Engineer: The target is bacterial 3-dehydroquinate dehydratase, and the binder is a nanobody of 123 residues, with both chains numbered sequentially.

Target sequence: MKILVLNGPNLNLLGRREPEIYGSQTLDALNREVAGYVDERNEVRNLDNQVDVQFFQSNHEGVLIDTIQNSPRAYQGVIYNPAGHSHYSIALRDAIAAVETPFVEVHLSDISTREEFRRHSVMTDVCIGRFMGKGAASYCEALDHLIDYLDSRQED

Starting nanobody: QVQLVESGGGLVQPGGSLRLSCAASGFTFENIMMTWVRQAPGKGPEWIATIYVLGTTKYDDSTKGRFTISRDNAKNTLYLQMTSLKPEDTALYYCAKNYFLRRGRLIGSLAYRGPGTQVTVSS

Predicted complex (target, then binder):
């Protein structure tokens, strides 16, 4: 089972900007925590049904669109933090809607408590869930949801 | 453990109304989409409606305008308000997690569904 953890613009600066909102953890430290969580999940999974997680971040909308369009060939599911693109990018929304790959949306902060222009996400209704406001734990909850979804399809 | 329990079904005359409920537990209800499905005897499952995390809704054409899906995240409860009921609406109605219509195809699984509540529309 191959899962991509996809991070949008400016998340490469995690740990340096607005730590009161996004926390002090670097993106690399976040990714290691998520990978460690996947290792814990794999300890109780069959060796022929292990979860393999890959990480990618880009500041470039076109690169993110291409990654999404290629997702059916490369991955069974995607955990996506769209960052600032969440609030306006119809192009990214349409890319997600165009592929068969299931997407779970994540945010590090609880965007519902932010400024009005940050409370809306154009991604949420083309994803199979959204998890936010718990830092790395939101990614882990999103992983649990995505893995559960993918496992349930195999049982049918 | 995921649990979904439907209620509110019953016998109703044509043109009548019912409100179905689905009590959910064992997952973070507010973070995911939820779906109503119906199944008449001798037929396959029929997708009715989905409500997304932000409250966006999608409906099957045959029930659009007569049925309304809604959710109460504080009570972990999904609802289906049915009006203008017809004999062809007679079915077992159940809620589901991880099952929805996308691009004209039903995707996901009915592995996480409730036992259902019977709706019977008859004179």
């Amino acid at each position: 089972m191959k899962i991509l953890v996809l991070n949008g613009p400016n998340l490469n600066l995690l740990g340096r900007r607005e730590p009161e909102i996004y926390g002090s953890q670097t993106l690399d430290a976040l990714n290691r925590e998520v990978a460690g969580y996947v290792d814990e999940r794999n300890e109780v999974r069959n060796l022929d049904n292990q979860v393999d997680v890959q990480f990618f971040q880009s500041n470039h909308e076109g690169v993110l669109i291409d990654t999404i369009q290629n997702s059916p060939r490369a991955y069974q599911g995607v955990i996506y933090n769209p960052a600032g693109h969440s609030h306006y990018s119809i192009a990214l929304r349409d890319a997600i809607a165009a592929v068969e790959t299931p997407f779970v949306e994540v945010h590090l902060s609880d965007i519902s408590t932010r400024e009005e222009f940050r409370r809306h996400s154009v991604m949420t209704d083309v994803c199979i869930g959204r998890f936010m406001g718990k830092g790395a734990a939101s990614y882990c909850e999103a992983l649990d949801h995505l893995i559960d979804y993918l496992d349930s399809r195999q049982e049918d | 453990q995921v649990q979904l329990v439907e209620s509110g079904g019953g016998l109703v005359q044509p043109g009548g109304s019912l409100r179905l409920s689905c009590a959910a537990s064992g997952f973070t209800f507010e973070n995911i989409m939820m779906t109503w499905v119906r199944q008449a005897p001798g037929k396959g499952p029929e997708w009715i409606a989905t409500i997304y995390v932000l409250g966006t809704t999608k409906y099957d054409d045959s029930t659009k305008g007569r049925f309304t899906i809604s959710r109460d995240n504080a009570k972990n409860t999904l609802y289906l308000q049915m009006t203008s009921l017809k004999p062809e609406d007679t079915a077992l109605y159940y809620c589901a997690k991880n099952y929805f219509l996308r691009r004209g195809r039903l995707i996901g699984s009915l592995a996480y569904r409730g036992p259902g509540t019977q709706v019977t529309v008859s004179s």

How does it sit?

Analyst: The structures are models, so every effect on binding is predicted rather than measured. In CDR1, Asn31 makes a backbone-to-backbone hydrogen bond with target Arg130, while Ile32 and Met33 rest on target His145 and Ile128. CDR2 covers target Thr124 and Asp125. CDR3 reaches from the target's Ile96 to Glu100 stretch across to its helix carrying Tyr149 and Ser152. Each step starts from the best design so far, the parent.

Engineer: What happens with asparagine 31 to glutamate and asparagine 98 to serine?

Analyst: The pair ranks far worse. In the parent, Asn31 lies against target Arg130 and Phe131, and Asn98 in CDR3 against target Tyr149. The variant cannot be placed reliably, so its contacts are unknown and neither substitution can be singled out.

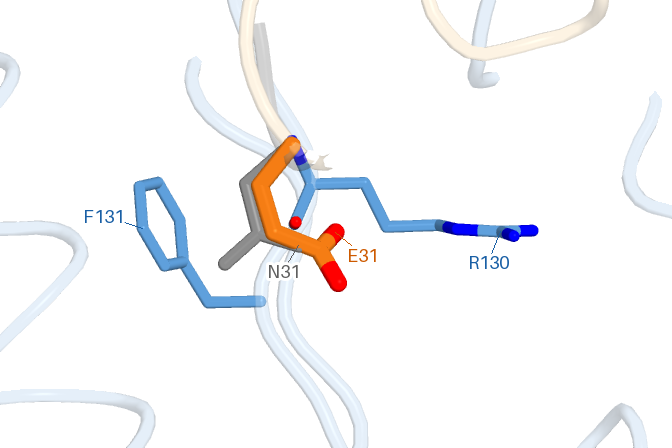
Asparagine 31 to glutamate, overlaid on the parent's pose, with the old side chain gray, the new one orange, and target Arg130 and Phe131 blue. The close-ups each come from a single predicted structure, whose polar contacts are dashed; the discussion ignores those that don't recur across predictions.

Engineer: And asparagine 98 to glutamine with arginine 102 to phenylalanine?

Analyst: That is expected to hurt badly, and no dependable pose emerges. Arg102 in CDR3 hydrogen-bonds to the backbone of target Ile96 and Val99. A phenyl ring cannot donate such bonds, though the change beside target Tyr149 may also contribute.

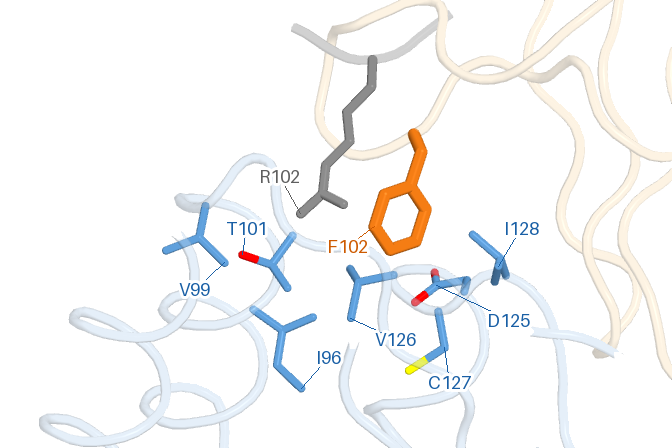
Arginine 102 to phenylalanine, overlaid on the parent's pose near target Ile96 and Val99.

Engineer: What about asparagine 31 to tyrosine and methionine 33 to alanine?

Analyst: Together they are predicted to be very harmful, leaving the binding mode uncertain. One adds bulk by target Arg130 and Phe131, and the other removes most of the side chain touching target Ile128. Either could be responsible.

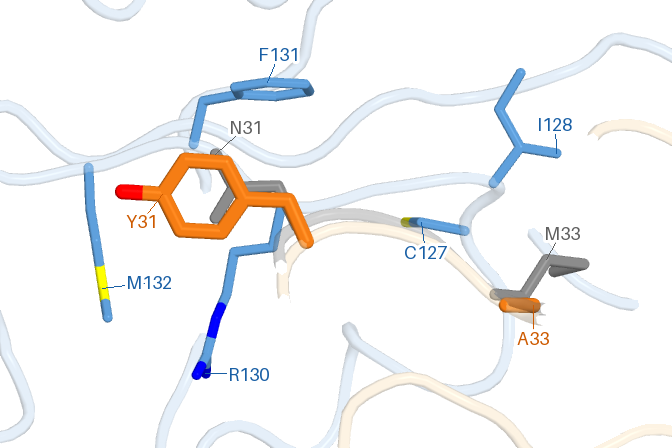
Asparagine 31 to tyrosine and methionine 33 to alanine, beside target Ile128, Arg130 and Phe131.

Engineer: How does methionine 33 to serine fare?

Analyst: It ranks far worse, again without a trustworthy pose. Serine is short and polar, which suggests that target Ile128 needs a nonpolar partner long enough to reach it.

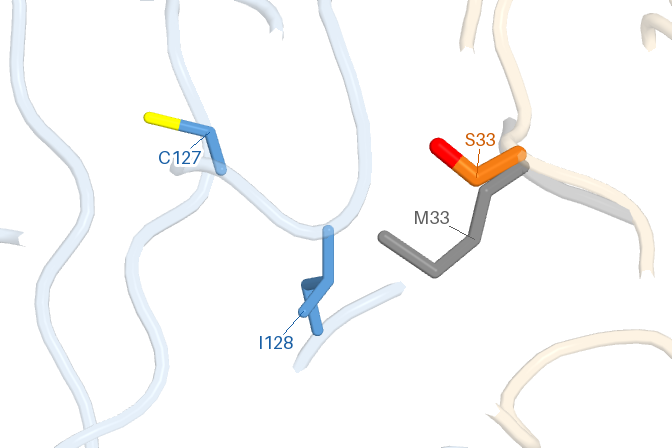
Methionine 33 to serine, beside target Cys127 and Ile128.

Engineer: What does arginine 102 to lysine do?

Analyst: It is expected to help, and this variant becomes the parent. Lys102 keeps the hydrogen bonds to the backbone of target Ile96 and Val99 and adds contact with target Ala97. Binder Ala111 also meets target Ser152. Lysine probably offers those backbone carbonyls a positive donor in a slimmer shape that fits more easily.

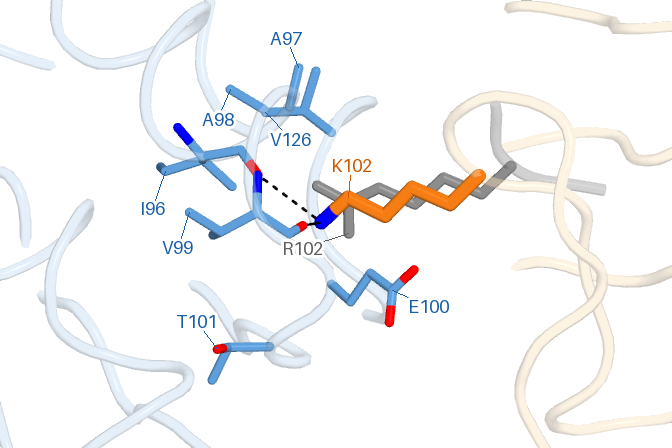
Arginine 102 to lysine, among target Ile96, Ala97 and Val99.

Engineer: And arginine 105 to glycine?

Analyst: This step ranks worse. Arg105 in CDR3 leans on target Glu100 and forms a salt bridge with it, whereas glycine holds no lasting contact. Other contacts shift both ways: binder Lys102 leaves target Ala97, while binder Lys97 pairs with target Asp148. Losing the partner for Glu100 is a plausible cost, as is a looser loop.

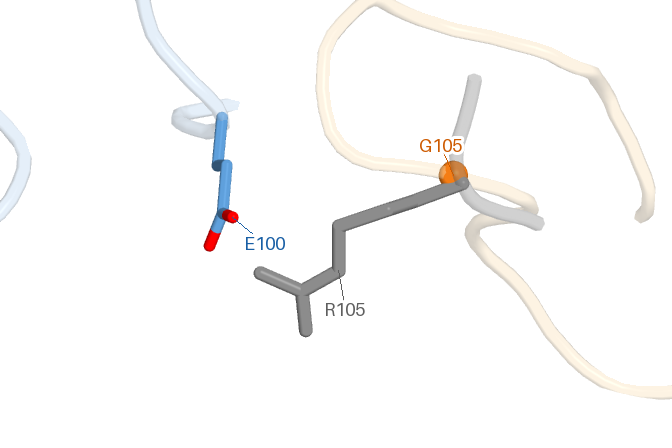
Arginine 105 to glycine, opposite target Glu100.

Engineer: How about asparagine 31 to phenylalanine with arginine 103 to alanine?

Analyst: The combination is predicted to be harmful. Phe31 retains the backbone bond to target Arg130 and contact with target Phe131, but no longer nestles against Arg130. In CDR3, Arg103 rests on target Ala98, which alanine only grazes. Both positions lose packing, and their shares cannot be separated.

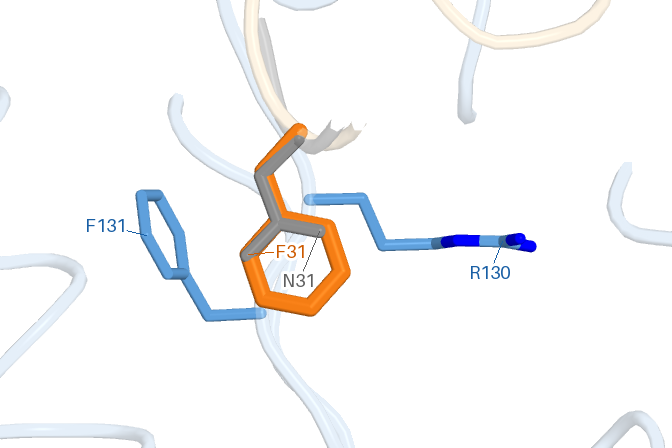
Asparagine 31 to phenylalanine, beside target Arg130 and Phe131.

Engineer: What comes of arginine 105 to lysine and glycine 108 to asparagine?

Analyst: They are expected to hurt. Lys105 keeps the charge but loses hold of target Glu100. Asn108 hydrogen-bonds to the backbone of target Ser152 and lies against target Arg153, where glycine makes little contact. Meanwhile, binder Phe100 leaves target Ile128, and binder Lys102 loses target Ile96 and Ala97. The new contacts may come at the expense of the rest of CDR3.

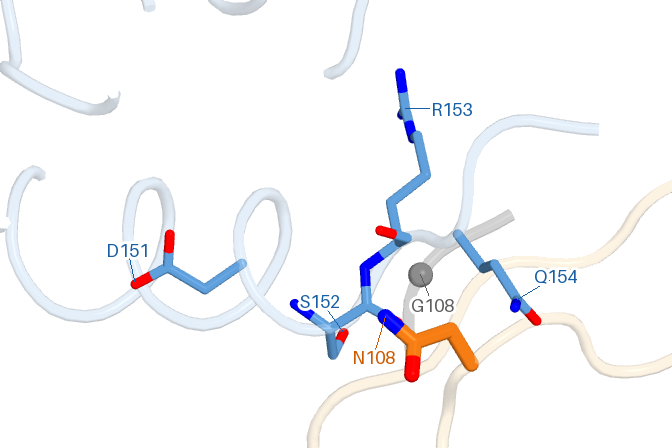
Glycine 108 to asparagine near target Ser152 and Arg153, with the parent overlaid on the new pose.

Engineer: And asparagine 31 to histidine with asparagine 98 to histidine?

Analyst: That variant ranks far worse and has no convincing placement. The rings may fit poorly where the smaller amides meet target Arg130, Phe131 and Tyr149, but there are no new contacts to confirm it.

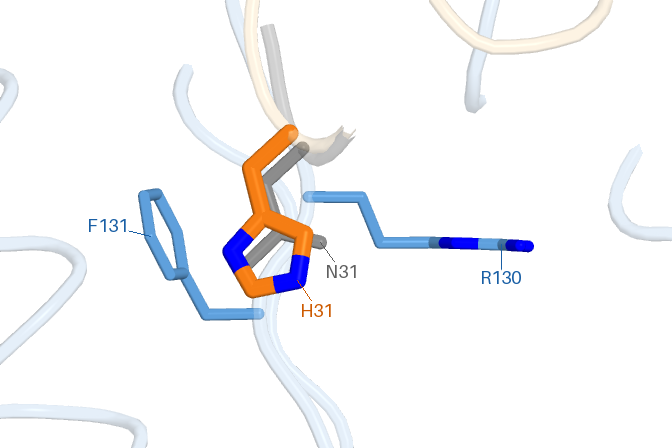
Asparagine 31 to histidine, beside target Arg130 and Phe131.

Engineer: What about methionine 33 to leucine?

Analyst: This substitution is predicted to be helpful and joins Lys102 in the parent. Leucine sits against target Ile128 just as methionine does, so the contacts alone do not explain the gain. Its branched, less flexible side chain may suit that nonpolar surface better.

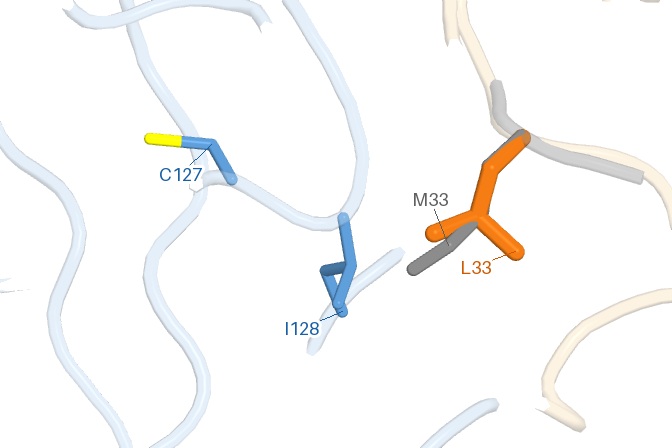
Methionine 33 to leucine, beside target Cys127 and Ile128.

Engineer: How do asparagine 31 to tyrosine and leucine 33 to alanine fare?

Analyst: They rank far worse. Tyr31 preserves the backbone bond and the contacts with target Arg130 and Phe131, but Ala33 hardly reaches target Ile128. New polar contacts to target Asp148 do not compensate. Lost packing at binder position 33 would agree with the serine result, although tyrosine may share the blame.

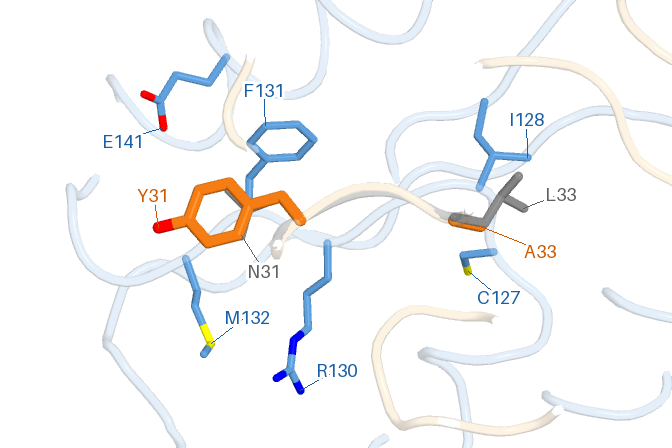
Asparagine 31 to tyrosine and leucine 33 to alanine, near target Ile128, Arg130 and Phe131.

Engineer: And asparagine 98 to threonine?

Analyst: It is expected to hurt. Threonine still touches target Tyr149, and binder Leu33 even gains a backbone bond with target Ile128, so the contacts leave the decline unexplained.

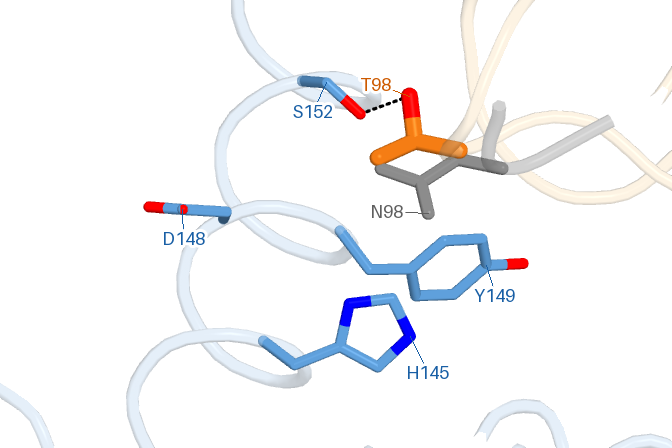
Asparagine 98 to threonine, near target His145, Asp148 and Tyr149.

Engineer: What happens with arginine 105 to asparagine and isoleucine 107 to leucine?

Analyst: The pair ranks better, and both carry forward. Asn105 trades the salt bridge with target Glu100 for a hydrogen bond and close packing. Leu107 also settles against that glutamate, which isoleucine only brushes, and binder Ser109 gains a hydrogen bond to target Ser152. A snug fit around Glu100 may matter more than opposite charge, but neither substitution can take the credit alone.

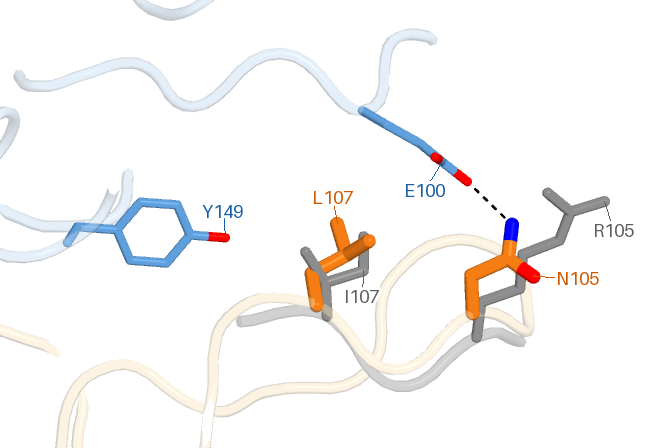
Arginine 105 to asparagine and isoleucine 107 to leucine, with target Glu100 and Tyr149.

Engineer: What about valine 53 to tyrosine with leucine 54 to histidine?

Analyst: This step is predicted to be very harmful. In the parent, both CDR2 residues cover target Thr124 and bond through their backbones to target Asp125. The replacements still touch Thr124, and Tyr53 reaches target Glu105, Gly129 and Arg130. However, those bonds to Asp125 disappear, along with the ones from binder Thr56. The rings probably displace the loop, and new bonds to the aspartate's backbone seem a poor exchange.

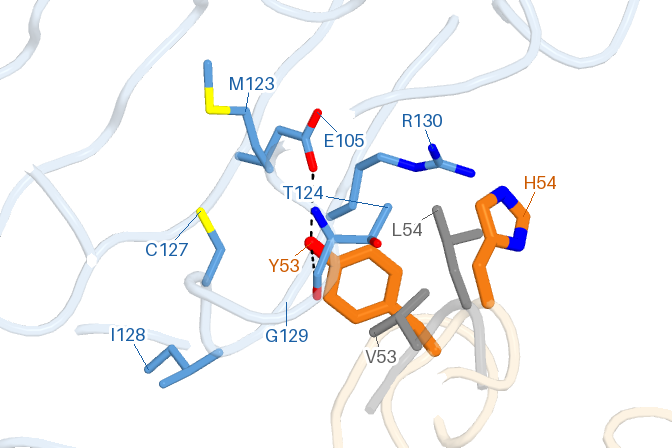
Valine 53 to tyrosine and leucine 54 to histidine, near target Glu105, Thr124 and Arg130.

Engineer: And leucine 33 to phenylalanine?

Analyst: It ranks far worse, with no reliable pose. Leucine fits against target Ile128, and a rigid aromatic ring is probably too large there. Being nonpolar is apparently not enough.

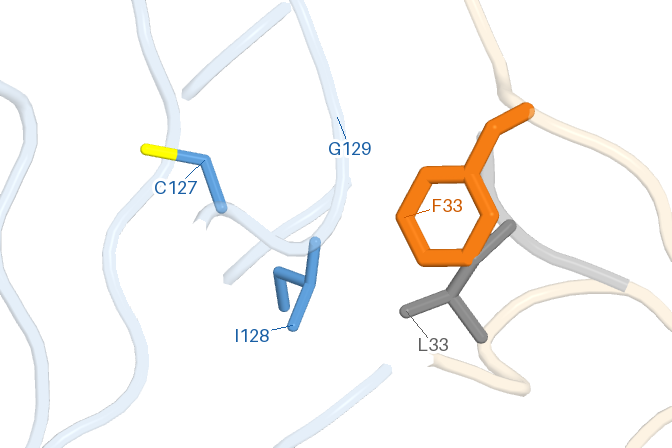
Leucine 33 to phenylalanine, beside target Cys127, Ile128 and Gly129.

Engineer: How about glycine 108 to tryptophan and tyrosine 112 to asparagine?

Analyst: They are expected to hurt greatly. In this parent, the Gly108 backbone hydrogen-bonds to target Tyr149, and Tyr112 rests on target Ser152. Trp108 finds no stable contact, Asn112 only skims the helix, and binder Leu107 loses target Glu100. Either substitution could be unseating CDR3.

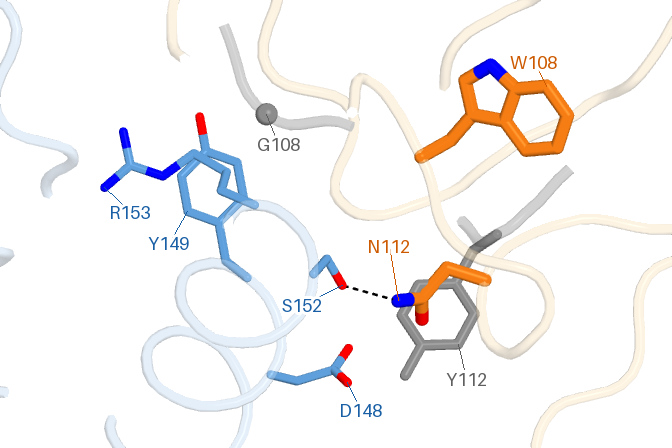
Glycine 108 to tryptophan and tyrosine 112 to asparagine, near target Asp148, Tyr149 and Ser152.

Engineer: Which design is best overall?

Analyst: The one combining methionine 33 to leucine, arginine 102 to lysine, arginine 105 to asparagine and isoleucine 107 to leucine. It ranks far better than the start, and its interface is predicted with confidence.

Final nanobody: QVQLVESGGGLVQPGGSLRLSCAASGFTFENILMTWVRQAPGKGPEWIATIYVLGTTKYDDSTKGRFTISRDNAKNTLYLQMTSLKPEDTALYYCAKNYFLKRGNLLGSLAYRGPGTQVTVSS

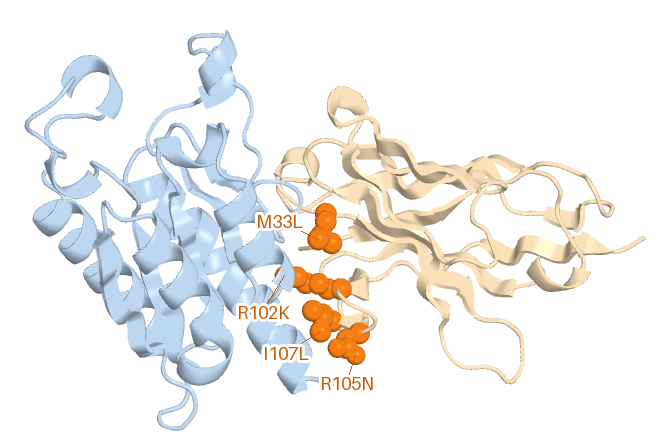
The whole final complex, with the target pale blue, the binder pale orange and the side chains that differ from the start as orange spheres.

Engineer: So what does this target want from a binder?

Analyst: The predictions favor a medium-sized nonpolar side chain at binder position 33 against target Ile128, with leucine the best tried. They favor a donor at 102, preferably lysine, for the backbone of target Ile96 and Val99, and Asn105 together with Leu107 around target Glu100.

They also favor keeping Asn98, Phe100, Gly108 and Tyr112 along the target's Tyr149 and Ser152 helix, Asn31 by target Arg130, and Val53 through Thr56 around target Thr124 and Asp125. Of those retained residues, only Asn98 is changed alone, so support for the others is less direct.

The things to avoid are very small or aromatic side chains at binder position 33, glycine at 105, and probably rings at 53 and 54 or bulk at 108. In these models, extra contacts are often a poor trade when they disturb the existing backbone hydrogen bonds.